# Design review: a minibinder for RNA 2',3'-cyclic phosphodiesterase

The target was the RNA 2',3'-cyclic phosphodiesterase of Thermotoga maritima. Its site consisted mostly of strands bearing aromatic, aliphatic and polar side chains, including several arginines, along with loops carrying glutamates and lysines.

Target sequence: MRTFIAIDVNEEVKKQASEIIEKLMKRGFGATWVSEENMHLTLFFLGEVDEQKISEIAEHLCRRVRGFPSFSFTVKGFGYFKRKMSPRVFWLGVENTDRLMKLYEELRNELSHHGFSFEEKFVPHITIGRVKYYPDKWEKLIEDIDFPPIEVAVDRFKIYSSTLTPTGPIYKVLYECQFEGGLIRYA

Starting binder, with 64 residues and three helices: HRPLTPEERAKVEESVREAREIVAEAEDPDSPDALAAKMIIRYVEDRGGDPDFDDFLLFLIVMF

Here is the predicted structure of the unmutated complex.
Amino acid sequence: MRTFIAIDVNEEVKKQASEIIEKLMKRGFGATWVSEENMHLTLFFLGEVDEQKISEIAEHLCRRVRGFPSFSFTVKGFGYFKRKMSPRVFWLGVENTDRLMKLYEELRNELSHHGFSFEEKFVPHITIGRVKYYPDKWEKLIEDIDFPPIEVAVDRFKIYSSTLTPTGPIYKVLYECQFEGGLIRYA
Amino acid sequence: HRPLTPEERAKVEESVREAREIVAEAEDPDSPDALAAKMIIRYVEDRGGDPDFDDFLLFLIVMF
Repeated sequence: MRTFIAIDVNEEVKKQASEIIEKLMKRGFGATWVSEENMHLTLFFLGEVDEQKISEIAEHLCRRVRGFPSFSFTVKGFGYFKRKMSPRVFWLGVENTDRLMKLYEELRNELSHHGFSFEEKFVPHITIGRVKYYPDKWEKLIEDIDFPPIEVAVDRFKIYSSTLTPTGPIYKVLYECQFEGGLIRYA
Repeated sequence: HRPLTPEERAKVEESVREAREIVAEAEDPDSPDALAAKMIIRYVEDRGGDPDFDDFLLFLIVMF
């Protein structure tokens, strides 16, 4: 299964993100817009992994972070990735990340024992759209877009499978690791 | 995994080329754009320049 590890955002972030998406659509941006159920802060993409290995990884990751203190991060700001003069991806920024980075490093260290190697640094962000077309002078048309600071409480992470379809990715939860409650297997 | 078709290989190679340009042109090597580009380069290099194409697309979608 094609597998990734992520933290869900809350309903307030999803609602505000959907308002920004609506504004961008009205201004002539076309994208594969991220649905609310697909909005995540992605930690790791593992790629193709068999079910037995995913189960083993899930157990070890969850043991590694047992009792990890719950924390918050702040979703704030609107940004983009671009190539030359073309916007490619729209995203929401993430701040107050010290505890998030500690969680990332703990999980990264455990994953290294299972044959995965990841960059020490990553840019926490929440993708809201992958751009297909855009209006002339698009930089001017996004200058007034901003995202108010919204706190997201973190007490768990999820392990997802992903399937690429003609209409976009489908994500399914395989496991949930609660820092205090332990591992939950889905289906 | 199956081998890349010539068209798929061209897309992977273009993505890596663009990522290398971003890294080379970056004033701050830890900028969001530079870090994202480094992740793409690493992903492809870790797979010998020959990733499974559906995995590569999902990597881009999931991470970016």

All structures and binding changes described here were computational predictions, not experimental observations. Each candidate was made by mutating the template, the best binder up to that point.

## Glutamate at 55

Glutamate in place of Asp55, in helix 3, was expected to enhance affinity. The aspartate had formed a salt bridge with target Arg2 but sat near the like charge of target Glu48. The longer glutamate instead lay against the target's Phe45 and Gly47 and hydrogen-bonded to its Glu48 backbone. The extra reach probably eased repulsion and improved the fit. This candidate became the template.

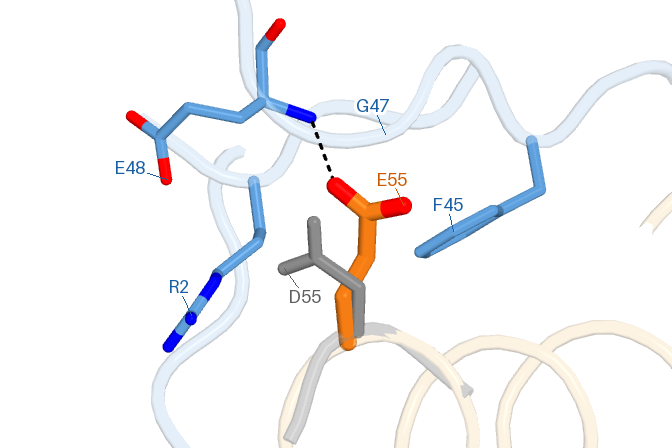
Glutamate (orange) in place of Asp55 (gray), with target Arg2, Phe45, Gly47 and Glu48 in blue. The close-ups each come from a single predicted structure, whose polar contacts are dashed; the text counts only contacts that most of the models share.

## Glutamine at 55, tryptophan at 62

With glutamine in place of Glu55 and tryptophan in place of Val62, the binder was predicted to bind far more weakly. The valine had nestled among target Phe4, Thr42, Phe45 and Tyr171, where tryptophan may have been too bulky. The candidate could not be placed reliably on the target, however, and the lost charge at 55 may also have mattered. Both mutations were dropped.

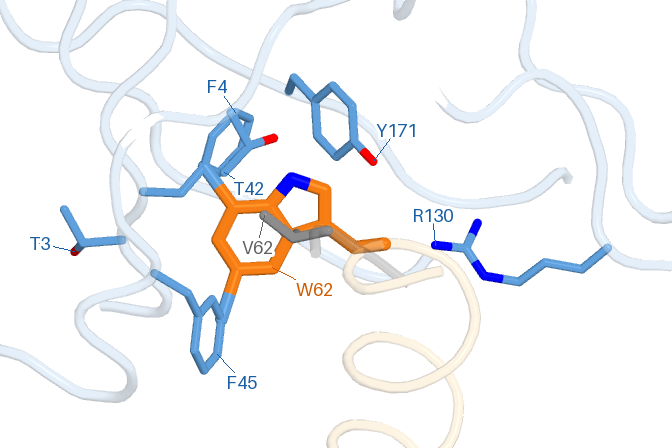
Tryptophan in place of Val62, with target Phe4, Thr42, Phe45 and Tyr171.

## Tryptophan at 42, aspartate at 61

Tryptophan in place of Arg42 and aspartate in place of Ile61 ranked far lower. In helix 2, tryptophan still touched target Ser117, Phe118 and Glu119, but lacked arginine's hydrogen bonds to the serine and salt bridge to the glutamate. In helix 3, aspartate gained a salt bridge with target Arg130 and a hydrogen bond to target Tyr171. Losing the arginine's polar contacts was a plausible cause, though neither mutation was tested alone. The template stayed.

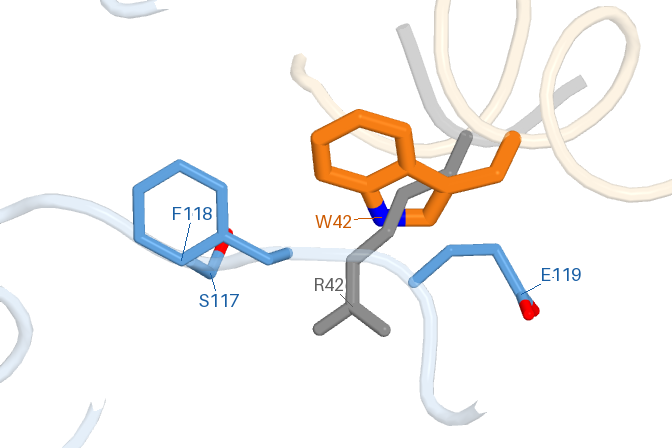
Tryptophan in place of Arg42, with target Ser117, Phe118 and Glu119.

## Isoleucine at 35 and 59

Isoleucine in place of both Leu35 and Phe59 was expected to reduce affinity sharply. Position 35, in helix 2, kept contact with target Lys121 but lost target Val123. Position 59, in helix 3, still met target Phe45, now without a ring of its own. Salt bridges to target Arg88 and Lys121 also disappeared, while one to target Arg83 formed. Poorer packing at either position could explain the result, and the pair was discarded.

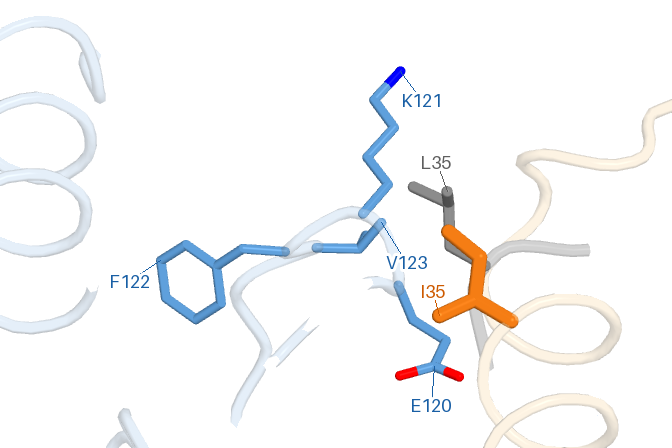
Isoleucine in place of Leu35, with target Lys121 and Val123.

## Tryptophan at 33, arginine at 52

Tryptophan in place of Asp33 and arginine in place of Asp52 left predicted affinity about unchanged. The tryptophan, in helix 2, rested on target Phe81, which aspartate had only grazed, and hydrogen-bonded to the backbone of target Lys82. In the binder's loop, Arg52 turned a salt bridge with target Arg2 into a pairing of like charges. Gain and loss may have cancelled, and neither mutation was kept.

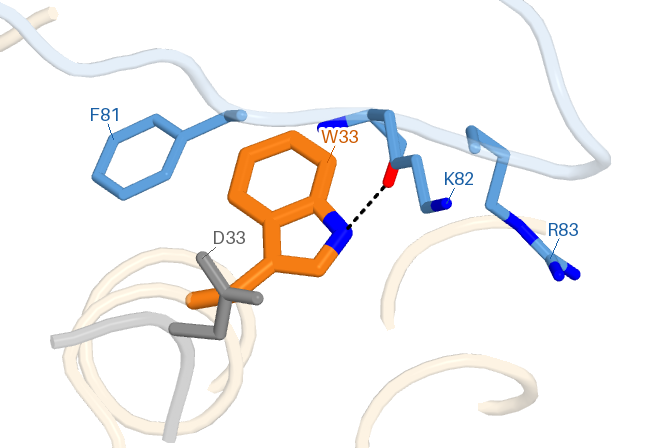
Tryptophan in place of Asp33, with target Phe81, Lys82 and Arg83.

## Glutamate at 54, isoleucine at 64

Glutamate in place of Asp54 and isoleucine in place of Phe64 had a slightly positive predicted effect. Position 54 remained at the fringe, near target Arg2. At the binder's C-terminus, where phenylalanine had made only glancing contacts, isoleucine met target Phe81 and its backbone hydrogen-bonded to target His125 and Thr127. The smaller residue may have let the chain end settle. Both mutations entered the template.

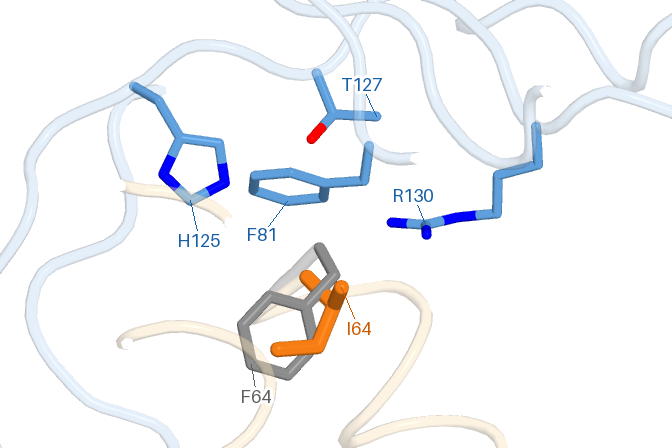
Isoleucine in place of Phe64, with target Phe81, His125, Thr127 and Arg130.

## Leucine at 36, arginine at 38

With leucine in place of Ala36 and arginine in place of Lys38, both in helix 2, the candidate was predicted to bind slightly more tightly. Alanine had touched target Phe81, whereas leucine reached target Val123 and His125. Arginine formed a salt bridge with target Glu120, which lysine had scarcely reached. Either added packing or charge pairing could have helped, and both mutations were carried forward.

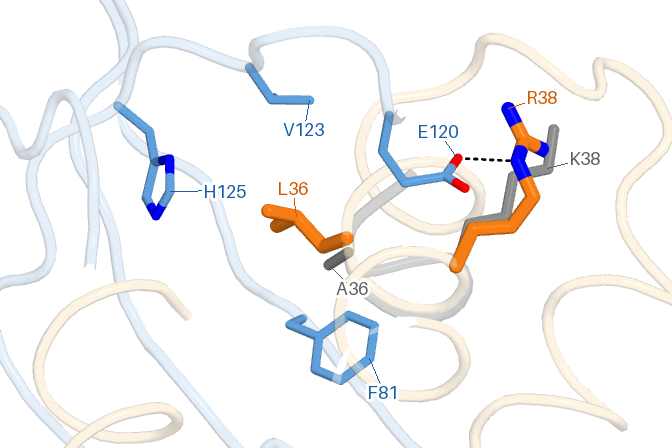
Leucine in place of Ala36 and arginine in place of Lys38, with target Phe81, Glu120, Val123 and His125.

## Aspartate at 21

Aspartate in place of Glu21, in helix 1, ranked level with the template. Both acids lay against target Arg83 and formed a salt bridge with it, suggesting that either length would serve. Glutamate was retained.

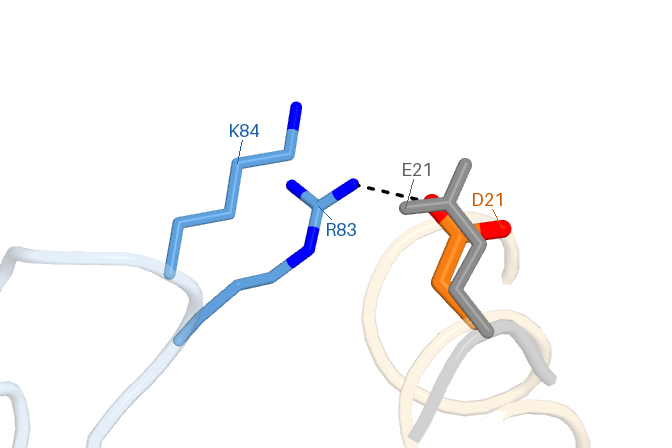
Aspartate in place of Glu21, with target Arg83 and Lys84.

## Lysine at 39, aspartate at 61

Lysine in place of Met39 and aspartate in place of Ile61 were together expected neither to help nor to hurt. Lysine preserved methionine's contact with target Glu120 and added a hydrogen bond to the backbone of target Lys121. Aspartate again bonded to target Arg130 and Tyr171, but neighbouring binder residues Val62 and Met63 lost contacts. The pair was not adopted. Its tolerance suggested that Trp42 had caused the earlier large loss, although the templates differed.

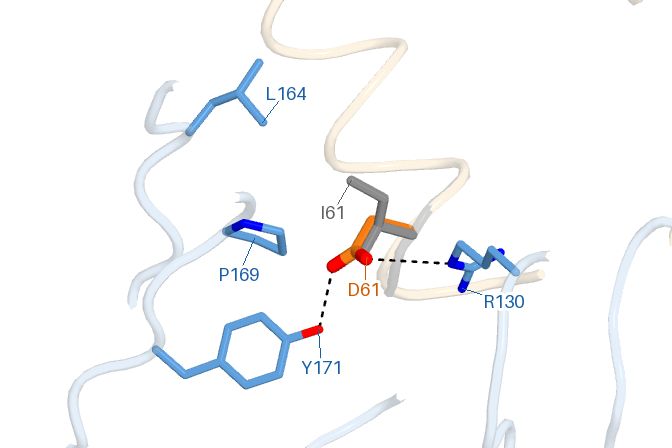
Aspartate in place of Ile61, with target Arg130, Pro169 and Tyr171.

## Glutamate at 22, isoleucine at 33

Glutamate in place of Ile22 and isoleucine in place of Asp33 made little predicted difference. Position 22, in helix 1, traded packing against target Phe81 and Arg83 for a salt bridge with that arginine, perhaps an even exchange. Position 33 touched target Phe81 with either side chain. The template was unchanged.

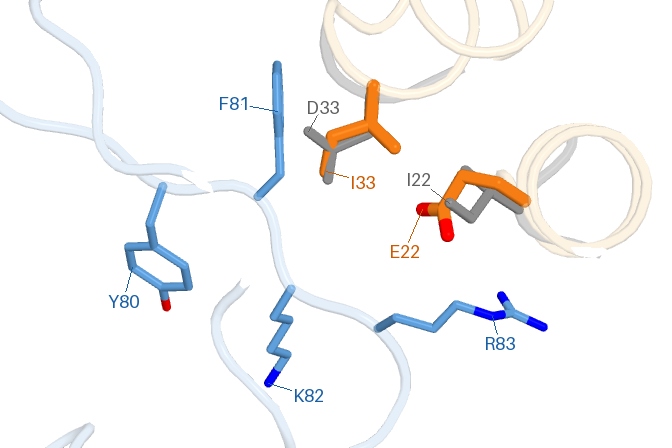
Glutamate in place of Ile22 and isoleucine in place of Asp33, with target Phe81 and Arg83.

## Valine at 22, isoleucine at 62

Valine in place of Ile22 and isoleucine in place of Val62 ranked about the same as the template. The shorter Val22 lost target Phe81 and only brushed target Arg83, while Ile62 kept all of valine's partners. A small loss at one position might have hidden a gain at the other. The candidate was set aside.

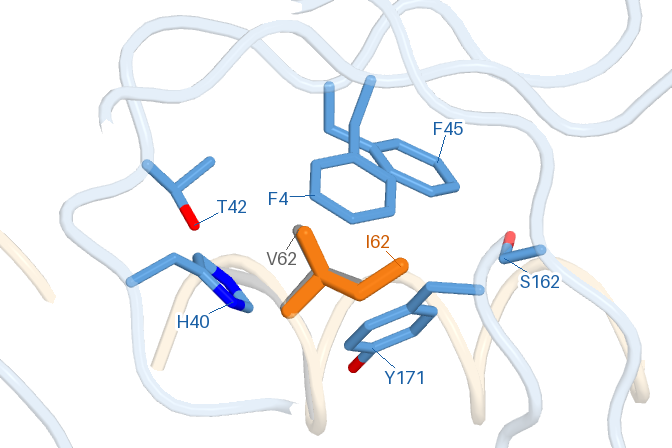
Isoleucine in place of Val62, with target Phe4, Thr42, Phe45 and Tyr171.

## Glutamine at 39

Glutamine in place of Met39 had an essentially neutral predicted effect. It gave up methionine's packing against target Glu120 and only skirted target Lys121 and Phe122, implying that this packing contributed little. Methionine stayed.

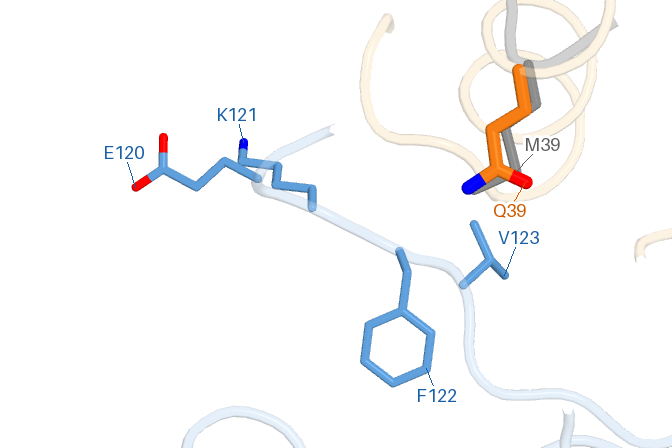
Glutamine in place of Met39, with target Glu120, Lys121 and Phe122.

## Alanine at 43, methionine at 58

Alanine in place of Tyr43 and methionine in place of Leu58 were together expected to hurt binding. Alanine removed the aromatic contact between helix 2 and target Phe45. Methionine kept leucine's target partners, Arg2, Phe45, Ser162 and Leu164, and added Thr163 and Pro169, but binder Asp52 lost its salt bridge to target Arg2. The missing ring was a likely contributor, though its effect was not isolated. Both mutations were dropped.

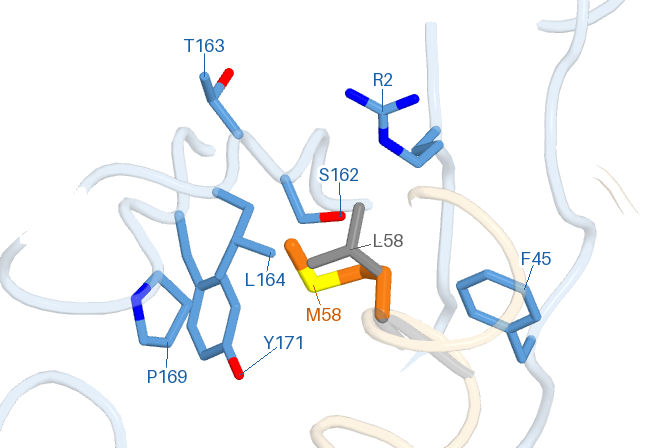
Methionine in place of Leu58, with target Arg2, Phe45, Ser162, Thr163, Leu164 and Pro169.

## Leucine at 39, tyrosine at 60

With leucine in place of Met39 and tyrosine in place of Leu60, predicted affinity held steady. Leucine met target Glu120 as methionine had. Tyrosine leaned on target Arg130, where Leu60 had offered a backbone hydrogen bond. These appeared to be comparable contacts, and the template stood.

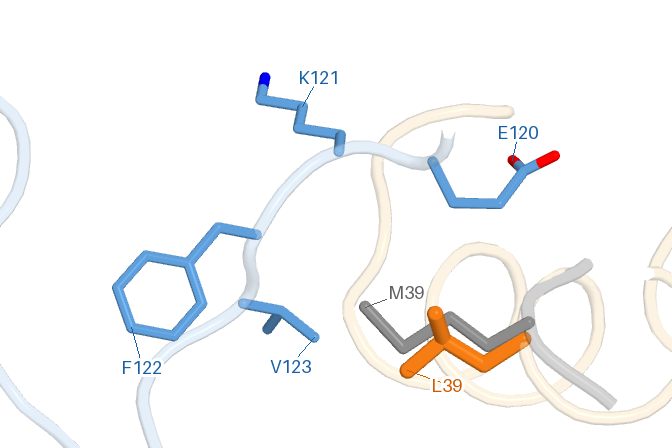
Leucine in place of Met39, with target Glu120, Lys121, Phe122 and Val123.

## Glutamate at 33, isoleucine at 62

Glutamate in place of Asp33 and isoleucine in place of Val62 were expected to enhance affinity. The contacts did not explain why: position 33 still touched target Phe81, and position 62 still sat among target Phe4, Thr42, Phe45 and Tyr171. An extra carbon may have made either fit snugger, but Ile62 had brought no net gain alongside Val22, so neither mutation could be credited alone. This candidate became the template.

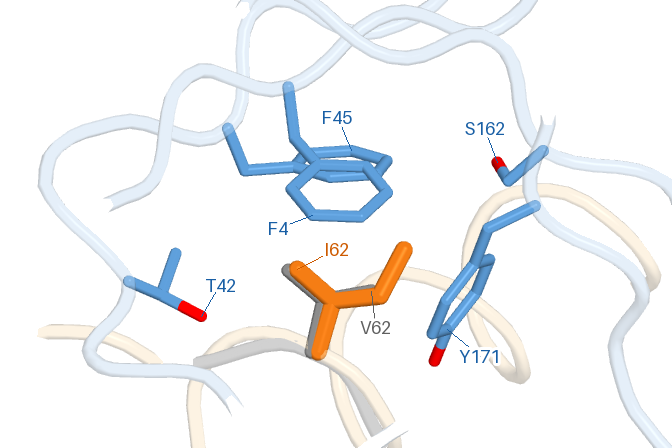
Isoleucine in place of Val62, with target Phe4, Thr42, Phe45 and Tyr171.

## Aspartate at 22, valine at 62

Aspartate in place of Ile22 and valine in place of Ile62 ranked alongside the template. Aspartate kept the contact with target Arg83 and added a salt bridge to it, while valine retained isoleucine's partners. Either both mutations were nearly neutral or they offset each other. Neither was carried forward.

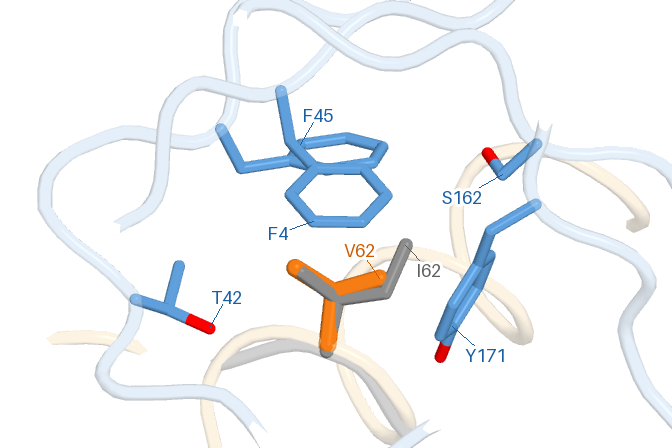
Valine in place of Ile62, with target Phe4, Thr42, Phe45 and Tyr171.

## Threonine at 64

Threonine in place of Ile64 was predicted to bind about as tightly as the template. It kept the backbone hydrogen bond to target Thr127, lost the one to target His125 and gained a hydrogen bond to target Arg130, which in turn lost its bond to the binder's Ile61 backbone. The exchanges apparently balanced, and isoleucine stayed.

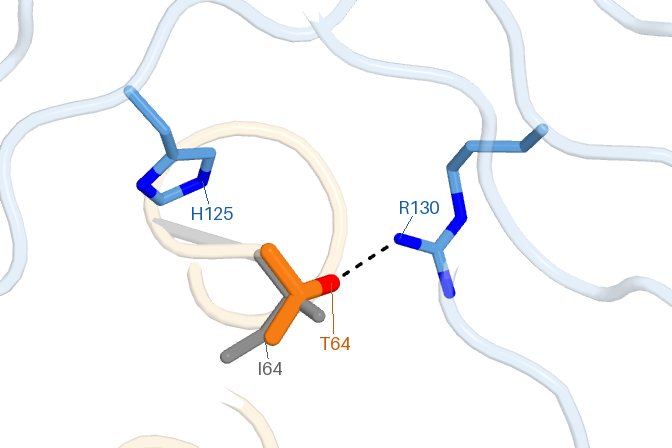
Threonine in place of Ile64, with target His125 and Arg130.

## The final design

The best design carried Glu33, Leu36, Arg38, Glu54, Glu55, Ile62 and Ile64. It ranked far higher than the starting binder, and its interface was predicted with confidence.

Final sequence: HRPLTPEERAKVEESVREAREIVAEAEDPDSPEALLARMIIRYVEDRGGDPDFEEFLLFLIIMI

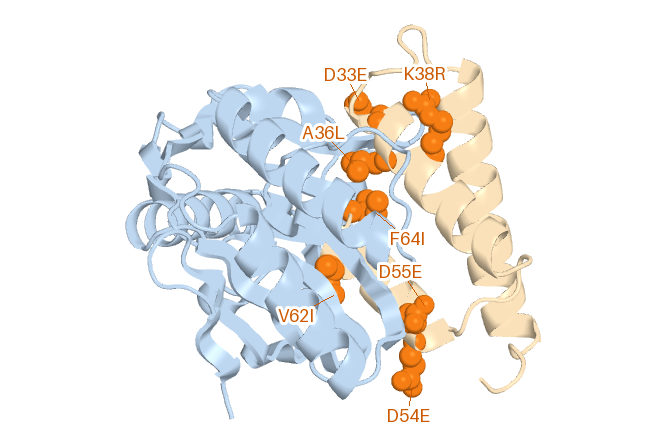
The final complex, with the target pale blue, the binder pale orange and side chains that differ from the start as orange spheres.

## What the target wanted from a binder

The predictions favored a hydrophobic face around target Phe45, supplied by binder Tyr43, Leu58, Phe59, Ile62 and Met63, with isoleucine or valine both fitting at 62. Beside it, glutamate rather than aspartate at 55 was the only gain traced to a single mutation. The backbone of the binder's last residues hydrogen-bonded to target Thr42, His125, Thr127 and Arg130, and position 64 accepted isoleucine or threonine.

In helix 2, the favored designs set Leu35 and Leu36 against target Val123, Glu33 against target Phe81, and Arg38 and Arg42 opposite the acidic target loop bearing Glu119 and Glu120. Binder acids in helix 1 faced target Arg83 and Arg88, and those at 52 and 54 faced target Arg2. Binder positions 22 and 39 tolerated varied side chains.

The predictions argued against tryptophan at 62 with a neutral 55, tryptophan at 42 with aspartate at 61, isoleucine at both 35 and 59, and alanine at 43 with methionine at 58. Because these came in pairs, the lessons were inferences: avoid overfilling position 62, removing the positive charge at 42, altering the leucine at 35, or stripping the aromatic rings that met target Phe45.